The target, an ATPase from Parvularcula marina (possibly a single domain of it): MTRLIPALCAAALMTATAQAEVVSSSSARMVLTQEHESTLSKADLWAKLIEPKEWWLHSFSGDPGHMTLELEAGGVWREDWEGGSVTHGHIMAVMHGEMLRLHAPFGPMQEMGLATSLTLSVGEKEGGGSILKMDFVANGAEGSGLTELAPAVDFVWDEALTKLVTDKD

The starting binder, a nanobody of 119 residues: EVQLVESGGGLVQPGGSLRLSCAASGFTFKYYRMSWVRQAPGKGLEWVSYIYSVINSINYADSVKGRFTISRDNSKNTLYLQMNSLRAEDTASYYCARSSFFSPALDVWGQGTLVTVSS

Structure prediction before any mutation:
């Protein structure tokens, strides 16, 4: 009647981690998806999301405080400093408290002339807290090297969104 | 801890060659743009070259084109600068530096390695 109790192995699988994936890629196209869990409430996660200076790791000027986000369709995520300015992305859609979509050819994707769609969505997580979903699509000409680029883009977004979902700096 | 450590500097005669190395640790090396920057004695910083192998982007300052070759080995987390046809004007401390994929700002620097080109 003595059954083994292998309960100890199951506890190690309870730690939630980010899910980051290159769904598909070619020389001309990449499709990425990520899912990040947070202990923040949905409302608090949204409040942090719309303040990119608090979590975006790749300030063009070197100072995140130079970033602003005009939160409306046609608004811009931009950075301004003494030496210049940059548009990181243009807002295509906002569903307040729910979803932000941008044309966002961050970094070298801008000079490569890529057409992009970045969608960031927040929701309530089962069991408490919240979840952030990221969907990213980029299209370019044949020979743009997007198969090689996709893992780097996925990595950089994973790093930045991990900071976003963390309830402290 | 993110670190960059340069080596391979030394004394060389004009027309000679040297190969600089930069050992990187503490970050995912292959996803970062890497640069060489130099500072001649008593002078300001001068950008030399960068490499970002993910998009096959390599560029050189005009002063070194055709003489210097930047390369990297992502399996060894090492950046290289092959310097040929060295001139007295190439005398400088050479720094390895990193920039993020999405930003031209150099955020991590090595300690530098001294190259002296002298008869």
């Amino acid at each position: 009647m003595t059954r083994l109790i292998p309960a100890l192995c199951a506890a190690a699988l309870m730690t939630a981690t980010a899910q980051a994936e290159v769904v598909s890629s070619s020389s001309a196209r990449m499709v990425l998806t990520q899912e990040h869990e947070s202990t923040l409430s949905k409302a608090d996660l949204w409040a942090k999301l719309i303040e990119p200076k608090e979590w975006w790791l790749h300030s063009f000027s070197g100072d995140p405080g130079h970033m602003t986000l005009e939160l409306e369709a046609g608004g811009v995520w931009r950075e301004d400093w003494e030496g210049g300015s940059v548009t990181h992305g243009h807002i295509m859609a906002v569903m307040h408290g729910e979803m932000l979509r941008l044309h966002a050819p961050f970094g070298p994707m801008q000079e490569m002339g890529l057409a992009t769609s970045l969608t960031l969505s927040v929701g309530e997580k089962e069991g408490g807290g919240s979840i952030l979903k990221m969907d990213f699509v980029a299209n370019g000409a044949e020979g743009s090297g997007l198969t090689e680029l996709a893992p780097a883009v996925d990595f950089v977004w994973d790093e930045a969104l991990t900071k976003l979902v963390t309830d402290k700096d | 801890e993110v670190q960059l450590v340069e080596s391979g500097g030394g004394l060389v005669q004009p027309g000679g060659s040297l190969r600089l190395s930069c050992a990187a640790s503490g970050f995912t090396f292959k996803y970062y743009r890497m640069s060489w920057v130099r500072q001649a004695p008593g002078k300001g910083l001068e950008w030399v070259s960068y490499i970002y192998s993910v998009i096959n982007s390599i560029n050189y300052a005009d002063s070194v084109k055709g003489r210097f070759t930047i390369s990297r080995d992502n399996s060894k987390n090492t950046l290289y600068l092959q310097m040929n046809s060295l001139r007295a004007e190439d005398t400088a401390s050479y720094y390895c530096a990193r920039s993020s994929f999405f930003s031209p700002a150099l955020d991590v620097w090595g300690q530098g390695t001294l190259v002296t080109v002298s008869s």

The site combines loops and helices of the target. Its loops supply W56, H58 to G62, F106 and G107. Its helices supply a largely hydrophobic surface, including P108, M109, L149, P151, A152, V153, F155, V156 and W157, along with acidic residues such as E111 and E159.

The starting nanobody meets this site with Y31 in CDR1, V54 and I55 in CDR2, and S100 to P104 in CDR3. Numbering runs sequentially along each chain and follows no antibody scheme. Every structure here is a prediction, and every effect on binding is computed from the modelled interface, not measured. Each candidate is made by mutating the incumbent, the best design so far.

Q: The binder's F101, in CDR3, rests against the target's P108, L149, V153 and V156. What does F101L do?

A: The candidate is predicted to bind more tightly and becomes the incumbent. L101 keeps those partners and adds target A152. Nearby, binder V54 also reaches A152, while binder F102 trades target P108 for V153. Leucine may fit this aliphatic patch more comfortably than a broad, flat ring.

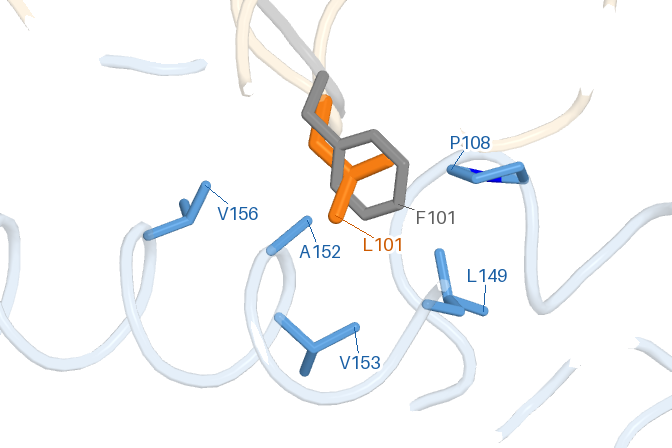
F101L beside target P108, L149, A152, V153 and V156, with the old side chain in gray, the new one in orange and target residues in blue. Each close-up shows one of several predicted models, with close polar atoms joined by dashes; the description keeps to bonds found in a majority of the models.

Q: Binder Y31 lies on target P151, A152 and F155, and L101 occupies the patch just described. How does Y31H + L101E fare?

A: It scores far below the incumbent, and the nanobody can no longer be placed reliably on the target. Burying a charged glutamate among hydrophobic side chains is a likely cost, though the histidine may contribute too.

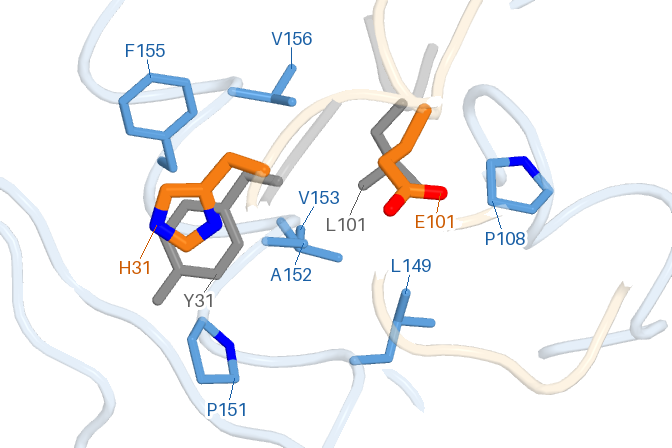
Y31H + L101E, with target residues including P108, L149, P151 and F155.

Q: What about Y31F alone, which removes the hydroxyl from the binder ring touching target P151, A152 and F155?

A: Predicted binding is essentially unchanged, so the incumbent stays. F31 touches the same residues, suggesting that the ring does the packing and the hydroxyl adds little.

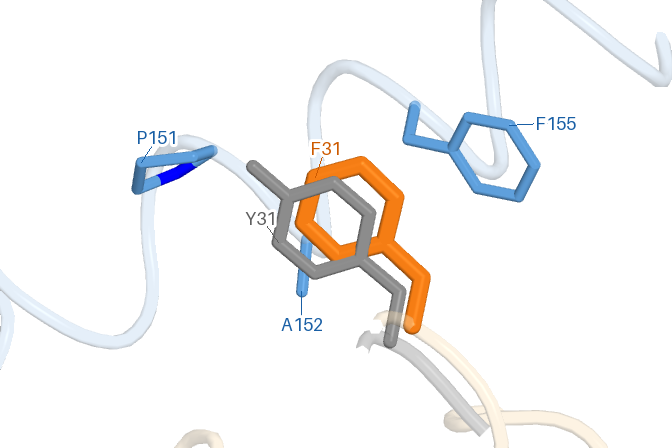
Y31F next to target P151, A152 and F155.

Q: Beside L101 and its aliphatic patch, binder F102 nestles among target W56, H58, F106, G107, M109, V153, V156 and W157. What happens with L101I + F102H?

A: The predicted loss is large, and the pair is dropped. No dependable binding arrangement emerges. Histidine brings polar atoms into a mostly hydrophobic pocket, and isoleucine branches closer to the backbone than leucine. Either could spoil the fit.

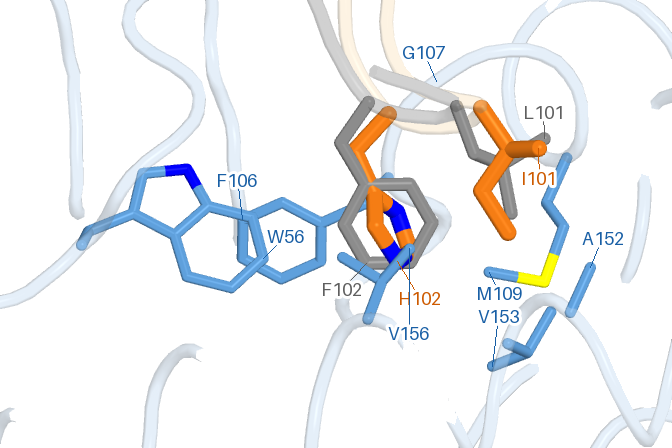
L101I + F102H among target residues including W56, F106, M109 and V156.

Q: Binder T28, in CDR1, touches target F155, while A105, in CDR3, only grazes target S59, F60 and G62. Where does T28P + A105V land?

A: It scores above the incumbent, and both mutations are carried forward. P28 still meets F155, and V105 only brushes the same target loop, now including S61. These contacts hardly explain the gain. Proline may stiffen CDR1, or valine may fill a little space, but neither can be credited separately.

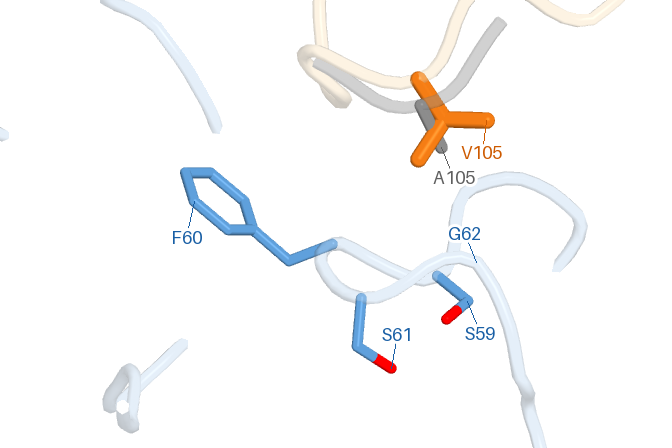
A105V alongside target S59, F60, S61 and G62.

Q: With binder Y31 still on target P151, A152 and F155, and F102 in the pocket lined by target W56, F106 and W157, what comes of Y31R + F102L?

A: This candidate is expected to be a much weaker binder and is set aside. Its position on the target is too uncertain to read contacts from. Arginine puts a charge on a nonpolar surface and leucine may underfill the pocket, but their effects cannot be separated.

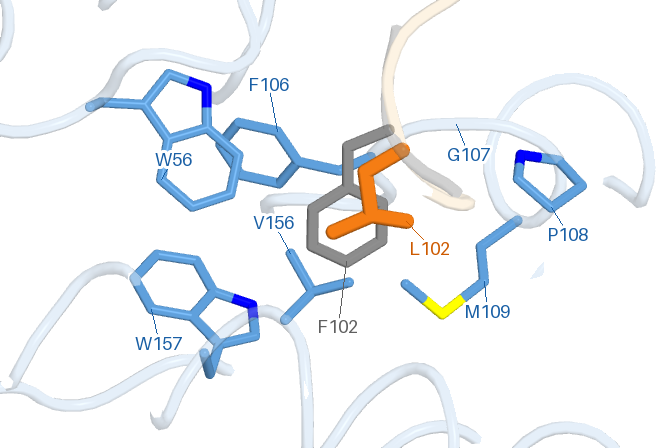
F102L with target residues including W56, F106, M109 and W157.

Q: In CDR2, binder I55 leans on target P108 and L149. Does I55L make a difference?

A: The candidate scores about level with the incumbent, which keeps I55. L55 holds on to P108 but loses L149, so that particular contact seems to matter little.

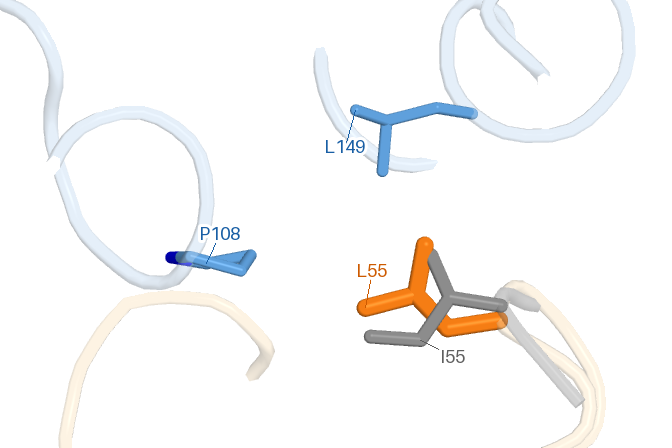
I55L near target P108 and L149.

Q: Binder F102 contacts target W56, H58, F106, M109, V153, V156 and W157. What is the effect of F102K by itself?

A: It is predicted to weaken binding severely, and F102 stays. The model finds no convincing way to seat the nanobody. This time the loss belongs to position 102 alone, probably because lysine removes the ring's packing and brings a charge into a pocket poorly equipped to stabilize it.

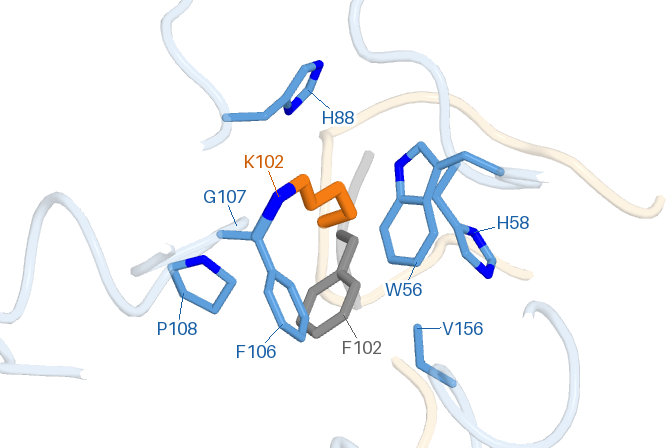
F102K with target residues including W56, H58, F106 and V156.

Q: Binder Y31 sits on target P151, A152 and F155, and V105 skims the target loop from S59 to G62. How does Y31F + V105P compare?

A: There is no clear predicted change, and neither mutation is kept. F31 retains the tyrosine's partners, P105 settles against target F60 and G62, and binder F102 picks up target G107. However, binder S103 loses its hydrogen bond to the backbone of target S59, which may offset the added packing.

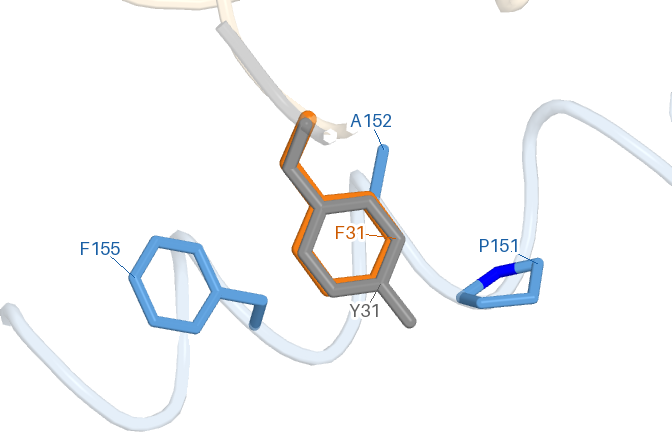
Y31F with target P151, A152 and F155.

Q: Binder P28 rests on target F155. What follows from P28Y?

A: The candidate is predicted to bind more weakly, so proline remains. Y28 also touches F155, leaving no obvious explanation in the contacts. Proline's restricted backbone may be worth more here than an aromatic ring.

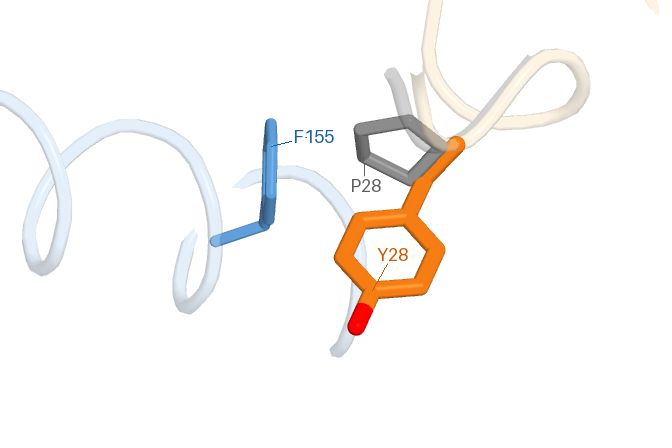
P28Y beside target F155.

Q: Y31Q + F102V replaces the binder's ring on target P151, A152 and F155, as well as its ring in the pocket around target W56 and F106. What is the result?

A: It is a predicted loss, and the incumbent stands. Q31 keeps only F155. V102 touches target W56, H58, F106, G107 and V156, but no longer reaches M109, V153 or W157. Elsewhere, binder V105 gains packing against target F60, and V54 leaves target L149. Both replacements probably cover less hydrophobic surface than the rings do.

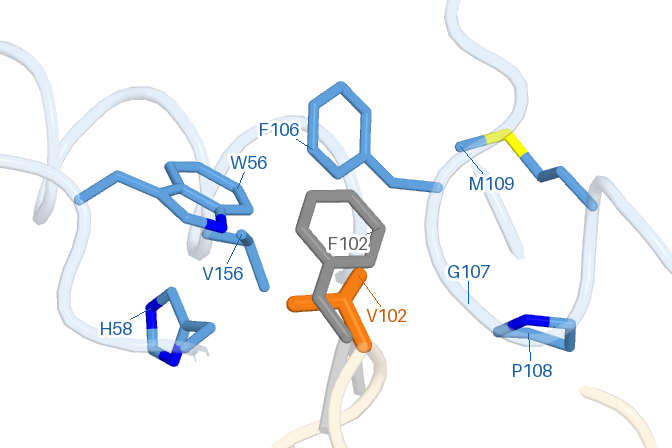
F102V among target residues including W56, H58, F106 and V156.

Q: Binder S57, in CDR2, has no consistent contact with the target, while Y31 lies on target P151, A152 and F155. What does Y31F + S57K do?

A: The pair is predicted to strengthen binding, making this the new incumbent. K57 forms a salt bridge with target E111 and F31 keeps the same partners, although binder V54 loses target L149 and A152. Since Y31F alone is neutral in an earlier design, the salt bridge is the likelier source of the gain, but S57K is not tested by itself.

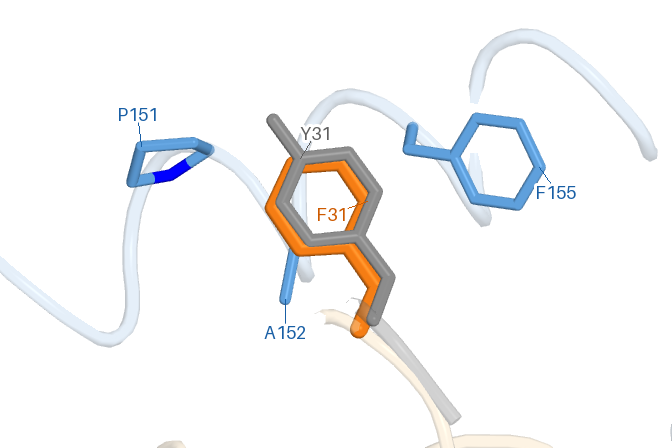
Y31F against target P151, A152 and F155.

Q: Binder P28 and F31 both touch target F155, with F31 also on P151 and A152. What happens when P28T + F31Y restores the starting residues?

A: The candidate scores below the incumbent, so P28 and F31 stay. The restored residues keep the same partners. Binder V54 regains target L149 and A152, while I55 loses target P108. Together with P28Y, this suggests that proline helps shape CDR1, though position 31 may share the responsibility.

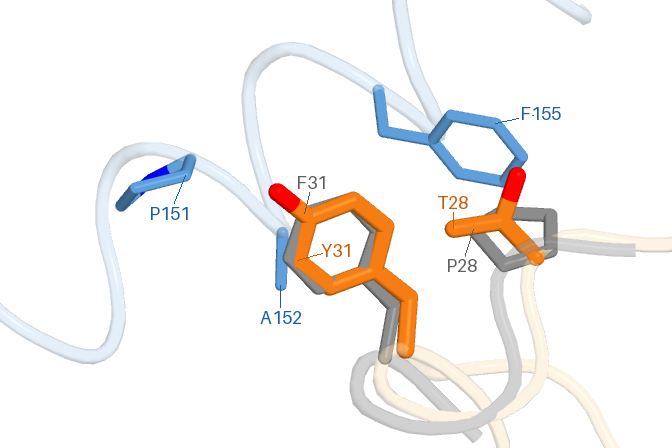
P28T + F31Y with target P151, A152 and F155.

Q: Binder K57 pairs with target E111, and F102 contacts target W56, H58, F106, M109, V156 and W157. How does K57Y + F102Y turn out?

A: It is predicted to bind far more weakly and is discarded. Y57 exchanges the salt bridge for a hydrogen bond to E111. Y102 keeps its pocket partners, adds target G107 and hydrogen bonds to W157, while binder V54 regains target L149. The contacts thus give little warning. Losing the charge pair, stripping water from a hydroxyl in the pocket, or both may cost more than the new bonds repay.

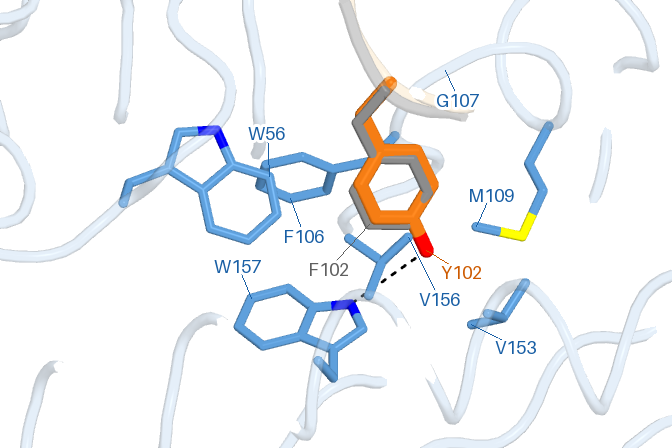
F102Y with target residues including W56, F106, G107 and W157.

Q: In CDR1, binder Y32 lies against target F155. What does Y32K change?

A: It brings a large predicted loss, and Y32 is retained. K32 finds no lasting partner on the target. Binder I55 also loses target P108, while F102 gains target G107. The tyrosine's packing against F155 appears important, and a flexible, charged lysine is probably a poor substitute.

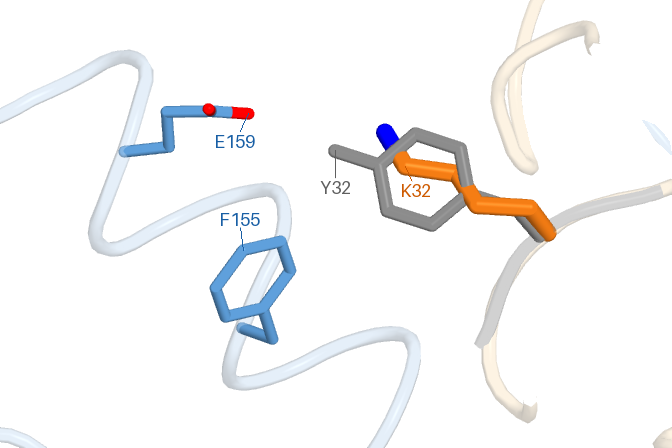
Y32K near target F155 and E159.

The best design overall carries T28P + Y31F + S57K + F101L + A105V. It is expected to be a much stronger binder than the starting nanobody, although confidence in its modelled interface is only moderate.

Its sequence: EVQLVESGGGLVQPGGSLRLSCAASGFPFKFYRMSWVRQAPGKGLEWVSYIYSVINKINYADSVKGRFTISRDNSKNTLYLQMNSLRAEDTASYYCARSSLFSPVLDVWGQGTLVTVSS

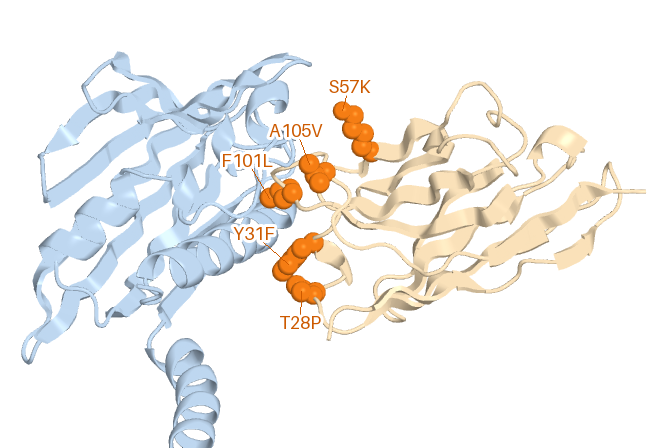
The final complex, with the target in pale blue, the binder in pale orange and the side chains that differ from the start as orange spheres.

For this target, the predictions favor a hydrophobic core built on CDR3. Binder position 102 does best with phenylalanine, in the pocket lined by target W56, F106, M109 and W157, and position 101 with leucine, against target P108, L149, A152, V153 and V156. Around them, binder S100 and S103 hydrogen bond to target H58 and the S59 backbone, and P104 rests on target F60, though these binder positions are untested.

In CDR1, the models favor covering target F155 and its neighbors with proline at 28, phenylalanine or tyrosine at 31, and tyrosine at 32. In CDR2, lysine at 57 appears to suit target E111, while position 55 accepts isoleucine or leucine. The predictions argue against charged or more polar side chains on the hydrophobic surfaces, against shrinking the aromatic residues at binder positions 31 and 102 together, and against assuming that an extra hydrogen bond makes a better design.